The target is a Sphingobacterium protein annotated as a nitrite reductase (NADH) small subunit or 3-phenylpropionate/trans-cinnamate dioxygenase ferredoxin subunit.

Target sequence: MEWHKVPVKIDESRNYVKALHVAGKKLCLISENGVISVTSSRCPHAGADLTKGWCEGGKLICPFHRHRFNIETGAGDEQQHNYIRVYPLKKENGDYYIGIDKSLWNKIFG

Starting binder, a 70-residue minibinder: NDEFDILNLTDEEFYRLFYLFFHDEIDEMYEEDPDLIYDYPEFQRRKERYERKFRREVERKRARLLAAAQ

In silico complex, binder last:
Amino acid sequence: MEWHKVPVKIDESRNYVKALHVAGKKLCLISENGVISVTSSRCPHAGADLTKGWCEGGKLICPFHRHRFNIETGAGDEQQHNYIRVYPLKKENGDYYIGIDKSLWNKIFG
Amino acid sequence: NDEFDILNLTDEEFYRLFYLFFHDEIDEMYEEDPDLIYDYPEFQRRKERYERKFRREVERKRARLLAAAQ
Repeated sequence: MEWHKVPVKIDESRNYVKALHVAGKKLCLISENGVISVTSSRCPHAGADLTKGWCEGGKLICPFHRHRFNIETGAGDEQQHNYIRVYPLKKENGDYYIGIDKSLWNKIFG
Repeated sequence: NDEFDILNLTDEEFYRLFYLFFHDEIDEMYEEDPDLIYDYPEFQRRKERYERKFRREVERKRARLLAAAQ
């Protein structure tokens, strides 16, 4: 697990969905009612940009086909049978870090 | 953490595992072809191709685990 500092200040007091660029990746940063989540940015249904969506009731909503994803687990609604990736997130000394495991394939399939 | 029992994956667990990796594949697809967003049938063909390859990798790992248990 490699921990990468989030290069922006995260405002925990406001609700939003926006793009986050870190570790050479475009990710989706969500803040809703004090919950901070960082997810993959492409909807697995058709590849739409989730950073252009919104969050409602703990669900990230894709702007194209309204697929819905739990921001804590990444699970799509039952009928969707799909997932987004939720990255590990930790806060240290007022800064946020995301966890990226580049060895994950080898840990599972090696 | 992400623990998976490769020998006894349920359908739900298989897709949880698949989607851990598919997001990197989507990013690569769109880096190579940004217009793919306008071609849903082509996106679906690429996803299905990747899913078939992924199932083969799971099957290969499963076979290695079974052989090691002998």

The site combines a greasy target helix (L104, W105, I108, F109) with loops that include S40 to A48 and N82 to R85. The binder lays two helices and their connecting loop across it. All structures and binding outcomes here are computed, with no measurements behind them. Each design is compared with the working design, the best so far.

What does L17->M, in the binder's first helix, do to binding?

Result: Predicted binding is about unchanged. Methionine rests against target I108 as leucine does, so either greasy side chain seems adequate. Leucine stays.

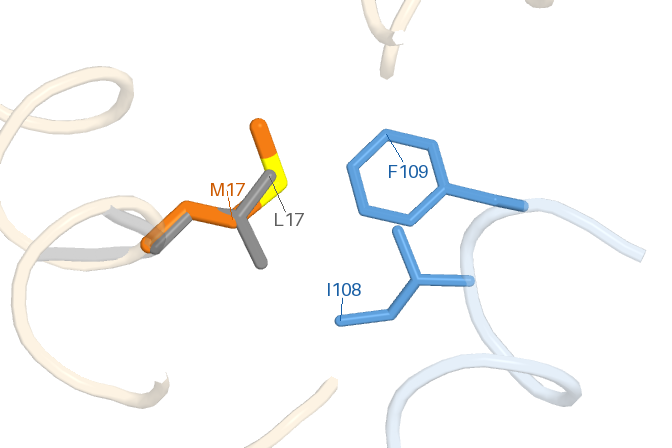
L17->M near target I108 and F109, with the old side chain gray, the new one orange and target residues blue. The close-ups each come from a single predicted structure, whose polar contacts are dashed; some don't hold up in repeat predictions, and the text doesn't count them.

Do L20->Y in the first helix and I37->P in the connecting loop hurt or help?

Result: They help, in the prediction. Tyrosine keeps the backbone hydrogen bond to target R85 and adds packing against R85 and L104, as suits a broad ring. Proline gives up isoleucine's contacts with target A48 and F64, but neighbouring binder Y38 settles onto target G47 and A48. Binder D24 switches its salt bridge from target K25 to R85. The credit cannot be divided, and both changes enter the working design.

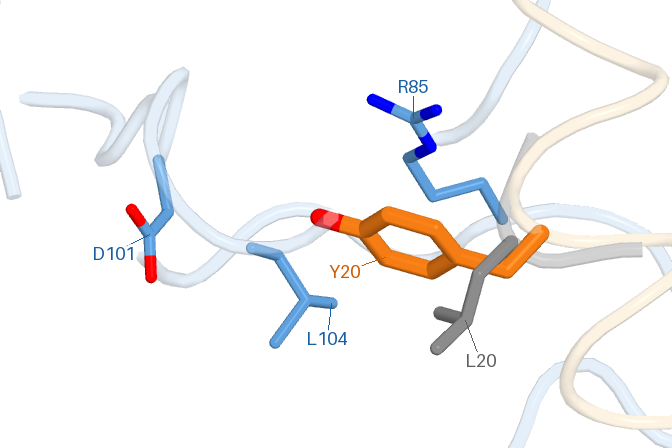
L20->Y near target R85, D101 and L104.

Would Y19->F, in the first helix, make a stronger or weaker candidate?

Result: Neither; the modelled binding seems equivalent. Both rings lie against target P44, N82 and Y83, suggesting that the hydroxyl adds little. Tyrosine stays.

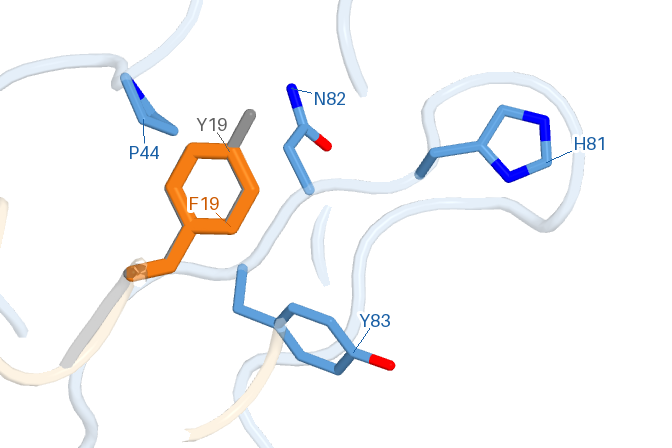
Y19->F near target P44, H81, N82 and Y83.

Would I26->E, in the first helix, count as an affinity-maturing change?

Result: No, it erodes predicted affinity. Isoleucine leans on target R42, whereas glutamate finds no lasting partner, and binder H23 loses its hydrogen bond to target S40. A nearby arginine does not guarantee a salt bridge; its hydrocarbon stem may be the useful surface. Isoleucine stays.

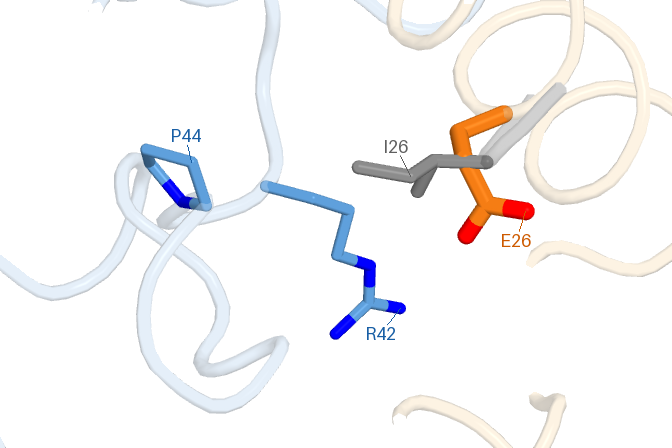
I26->E near target R42 and P44.

Are R16->H in the first helix and V58->I in the second favourable or unfavourable?

Result: Neither; the pair is predicted to be neutral. Histidine takes over arginine's contact with target Y83, and isoleucine takes over valine's with target F109. Binder E12 gains a hydrogen bond to Y83 without evident benefit. Neither change is kept.

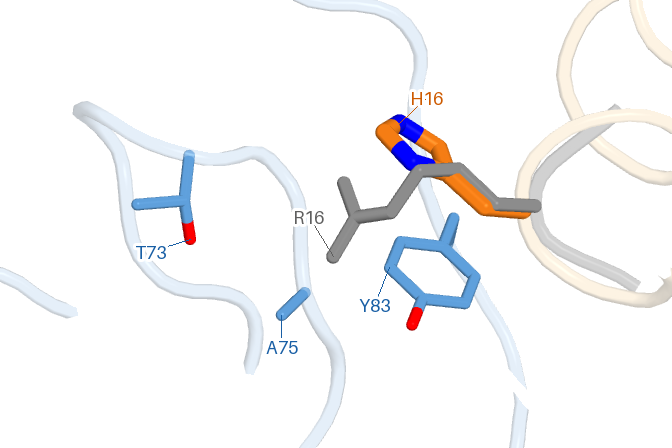
R16->H near target T73, A75 and Y83.

What consequence does N1->Q, at the binder's amino terminus, have for binding?

Result: Essentially none is predicted. Asparagine only grazes target K107, and glutamine makes no lasting contact, so there is probably little to lose. Asparagine stays.

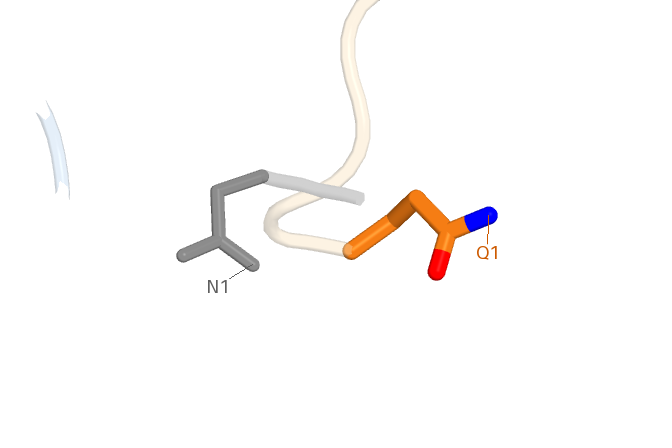
N1->Q, with the old binder overlaid on the new pose and no target residue near enough to draw.

Does Y40->E, in the second helix, hurt or help binding?

Result: It is predicted to help. Although tyrosine touches target H45 and A46 in the starting binder, it has no stable contact in the working design. Glutamate rests on target A46 and hydrogen-bonds to target H65, plausibly because its carboxylate is a good acceptor for histidine. Binder F22 also gains contact with target P44. Y40->E joins the working design.

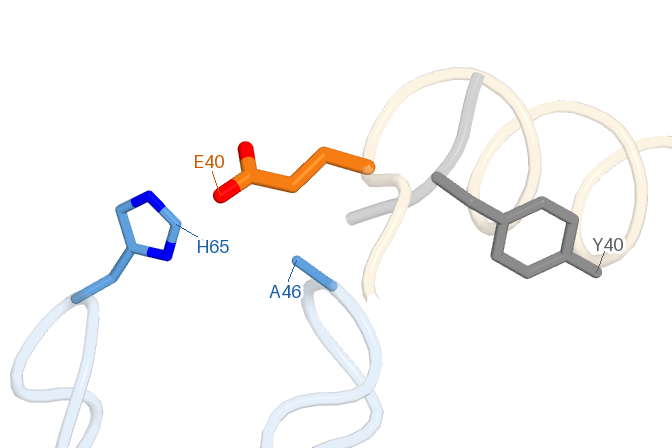
Y40->E near target A46 and H65.

Would E57->Q, in the second helix, give a stronger or weaker candidate?

Result: Neither, by prediction. Both side chains lie against target W105 and F109, so their shared shape seems to matter more than charge. Glutamate stays.

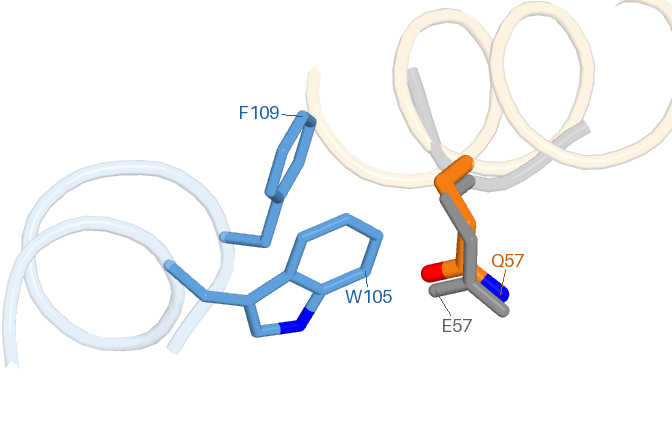
E57->Q near target W105 and F109.

Would H23->N and Y30->I, both in the first helix, mature affinity?

Result: No, computed affinity stays flat. Asparagine preserves histidine's hydrogen bond to the target Y83 backbone but loses the one to S40, along with packing on P44 and I84. Isoleucine replaces tyrosine against target R42, and binder I26 gains contact with target P44. Gains may offset losses, and neither change is kept.

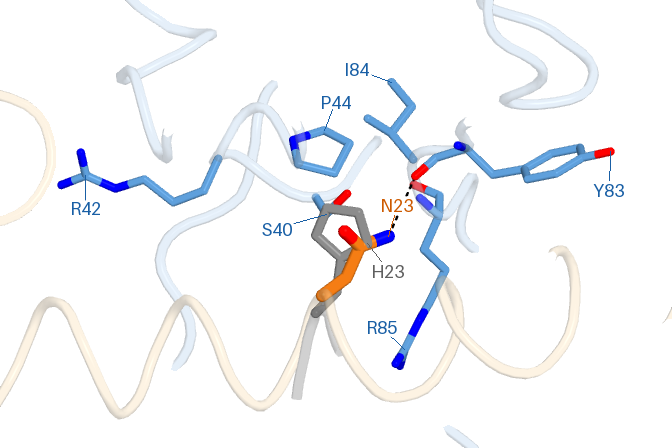
H23->N near target S40, R42, P44, Y83, I84 and R85.

Are F22->L in the first helix and F43->Y in the second favourable or unfavourable?

Result: Unfavourable, in the model. Leucine still touches target P44, as phenylalanine does. Tyrosine at 43 adds a hydrogen bond to the P44 backbone but loses packing on target H45, and binder E40 loses its bond to target H65. The hydroxyl may disturb the fit, though either change could be responsible. Both are dropped.

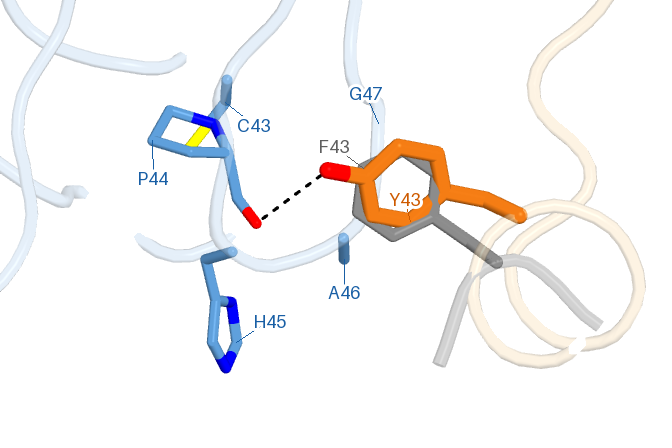
F43->Y near target C43, P44, H45, A46 and G47.

What does Y20->S, in the first helix, do to binding?

Result: Predicted binding weakens. Serine hydrogen-bonds to target R85 but is too small to reproduce tyrosine's packing on R85 and L104. Covering that surface appears to be worth more than the polar contact. Tyrosine stays.

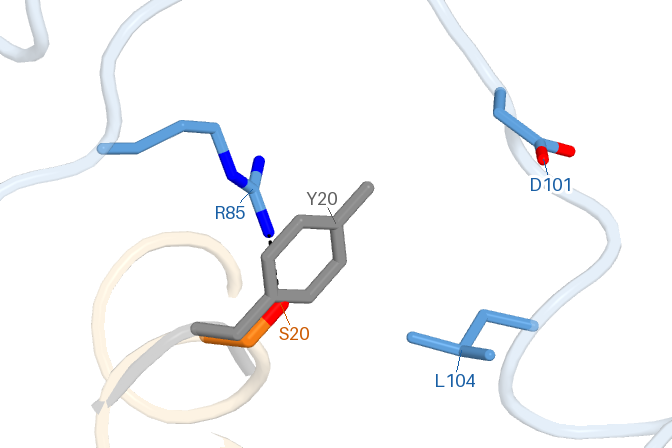
Y20->S near target R85, D101 and L104.

Does F21->I, in the first helix, hurt or help?

Result: It hurts predicted binding badly. Phenylalanine spans target L104, W105 and I108, while isoleucine misses I108. Binder I6 also loses I108, and the bond between binder E40 and target H65 disappears. The shorter, branched side chain probably underfills this patch and unsettles the wider interface. Phenylalanine stays.

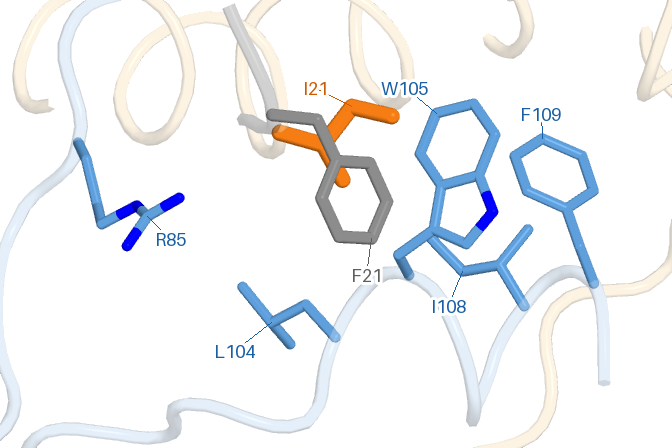
F21->I near target R85, L104, W105, I108 and F109.

Would Y20->D with F21->W, neighbours in the first helix, make a stronger or weaker candidate?

Result: A much weaker one, the prediction says. Aspartate replaces tyrosine's packing on target R85 with a salt bridge and still touches L104. Tryptophan retains target W105 but loses L104 and I108. A missing ring at 20, an oversized one at 21, or both could explain the decline. Neither is kept.

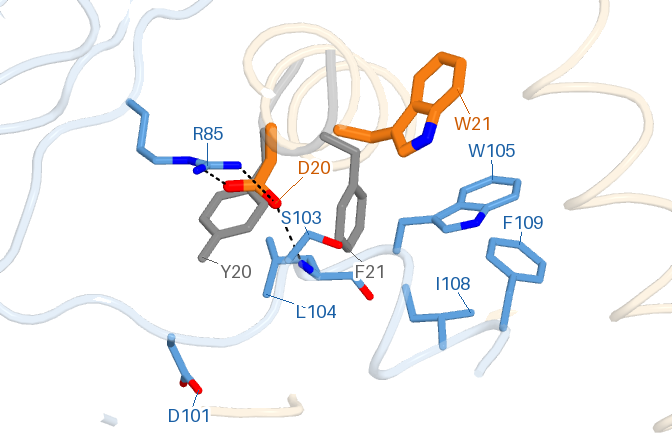
Y20->D and F21->W near target R85, D101, S103, L104, W105, I108 and F109.

Would Y20->W, in the first helix, be an affinity-maturing change?

Result: No, predicted affinity is about level. Tryptophan covers target R85 and L104 as tyrosine does, with a backbone hydrogen bond to R85. Set beside serine, this suggests that a broad ring is the useful feature. Tyrosine stays.

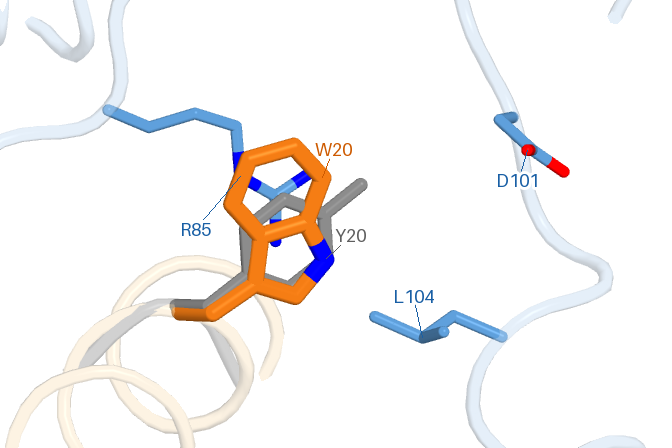
Y20->W near target R85, D101 and L104.

Is H23->E, in the first helix, favourable or unfavourable?

Result: It is predicted to be unfavourable. Glutamate keeps a hydrogen bond to target S40, adds one to Y87 and forms a salt bridge with R85. However, it abandons histidine's packing on target P44 and I84 and its bond to the Y83 backbone. That bond, which asparagine preserves, may matter, as may the cost of burying a charge. Histidine stays.

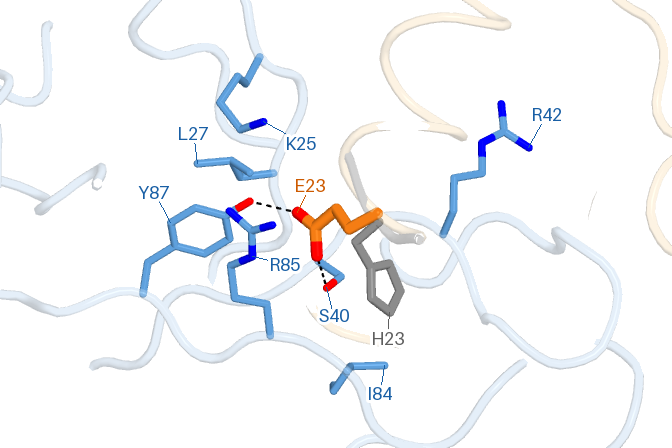
H23->E near target K25, L27, S40, R42, I84, R85 and Y87.

What consequence does F43->H, in the second helix, have for binding?

Result: Modelled binding becomes far weaker. Phenylalanine covers target P44, H45, A46 and G47, whereas histidine holds no lasting contact. Binder F22 and H23 also let go of P44. A smaller, more polar ring seems unable to anchor this loop. Phenylalanine stays.

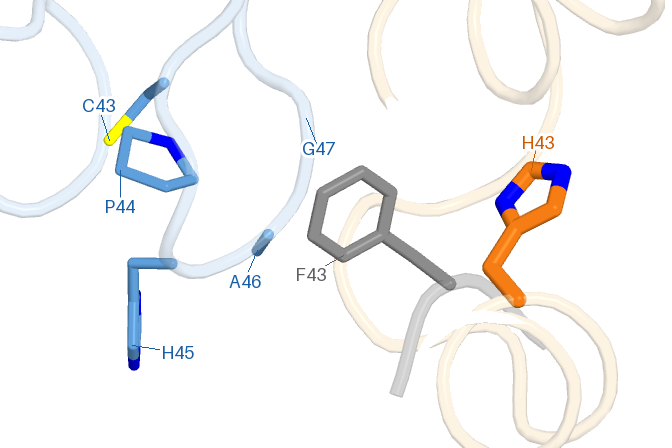
F43->H near target C43, P44, H45, A46 and G47.

Do E12->L and R16->K, both in the first helix, hurt or help?

Result: Neither, as far as the prediction shows. Leucine, like glutamate, only brushes target Y83, and lysine lies against it as arginine does. This edge of the interface seems tolerant. Neither change is kept.

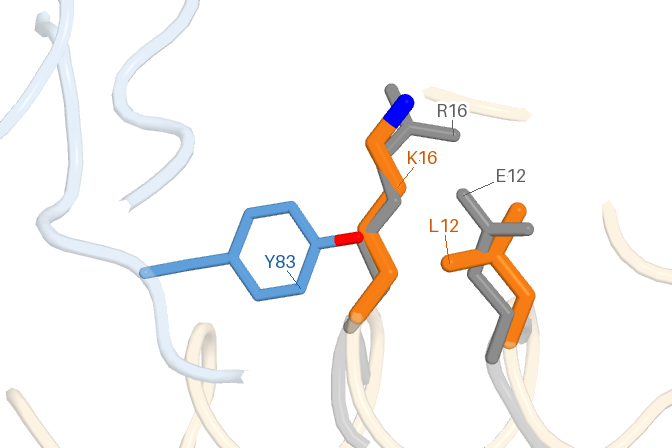
E12->L and R16->K near target Y83.

Would Y38->R in the connecting loop and E40->L in the second helix give a stronger or weaker candidate?

Result: A weaker one, by prediction. Arginine loses tyrosine's contacts with target G47, A48 and F64. Leucine still touches target A46 but cannot make glutamate's hydrogen bond to H65. Either loss could account for the outcome, and both changes are dropped.

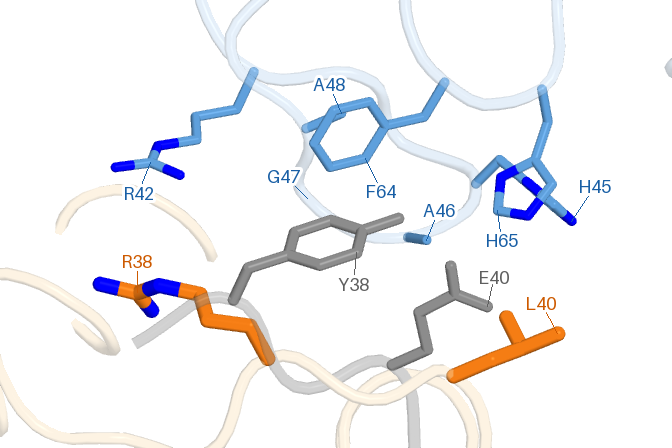
Y38->R and E40->L near target R42, H45, A46, G47, A48, F64 and H65.

Would D11->E with H23->N, both in the first helix, mature affinity?

Result: No, the pair erodes computed affinity. Position 11 has no stable target contact with either acid. Asparagine again keeps the bond to the target Y83 backbone but loses the bond to S40 and the packing on P44. That makes it the likelier cause, yet it is tolerated alongside Y30->I, so the contacts do not settle the matter. Neither change is kept.

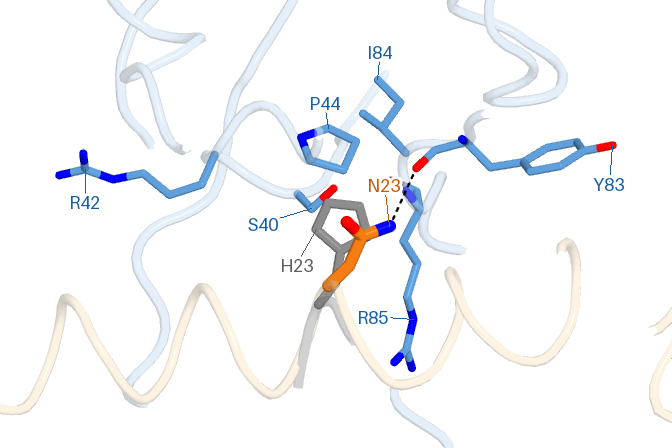
H23->N near target S40, R42, P44, Y83, I84 and R85.

The best design overall carries L20->Y, I37->P and Y40->E. It is predicted to bind far better than the starting binder, with a confidently modelled interface.

Final sequence: NDEFDILNLTDEEFYRLFYYFFHDEIDEMYEEDPDLPYDEPEFQRRKERYERKFRREVERKRARLLAAAQ

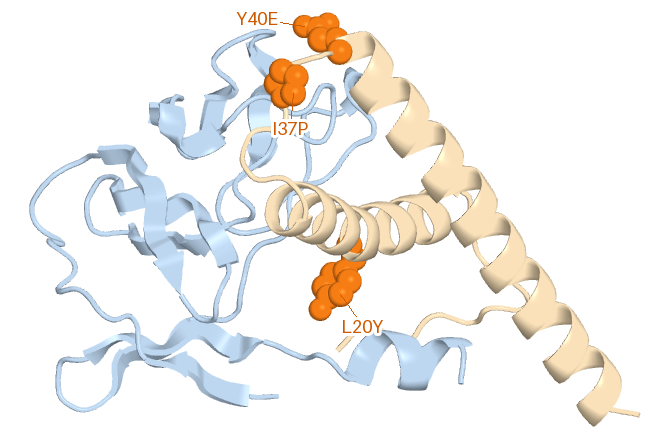
The final complex, with the target pale blue, the binder pale orange and side chains that differ from the start as orange spheres.

Against this target, the predictions favour phenylalanine at two binder positions: 21, against target L104, W105 and I108, and 43, across target P44 to G47. Position 20 wants a broad aromatic, tyrosine or tryptophan, over target R85 and L104. Glutamate suits position 40, where it reaches target H65, and isoleucine suits 26, beside target R42. Histidine is the safest choice at 23, bonding to target S40 and the Y83 backbone. P37 and Y38 are worth retaining in the loop, although neither is tested alone.

Binder positions 1, 12, 16, 17, 19, 57 and 58 appear to tolerate the substitutions tried. The predictions argue against shrinking the rings at 20, 21 or 43, and against placing acids at 23 or 26 merely because a target arginine is close. Here, a new hydrogen bond or salt bridge tends not to repay the loss of close packing.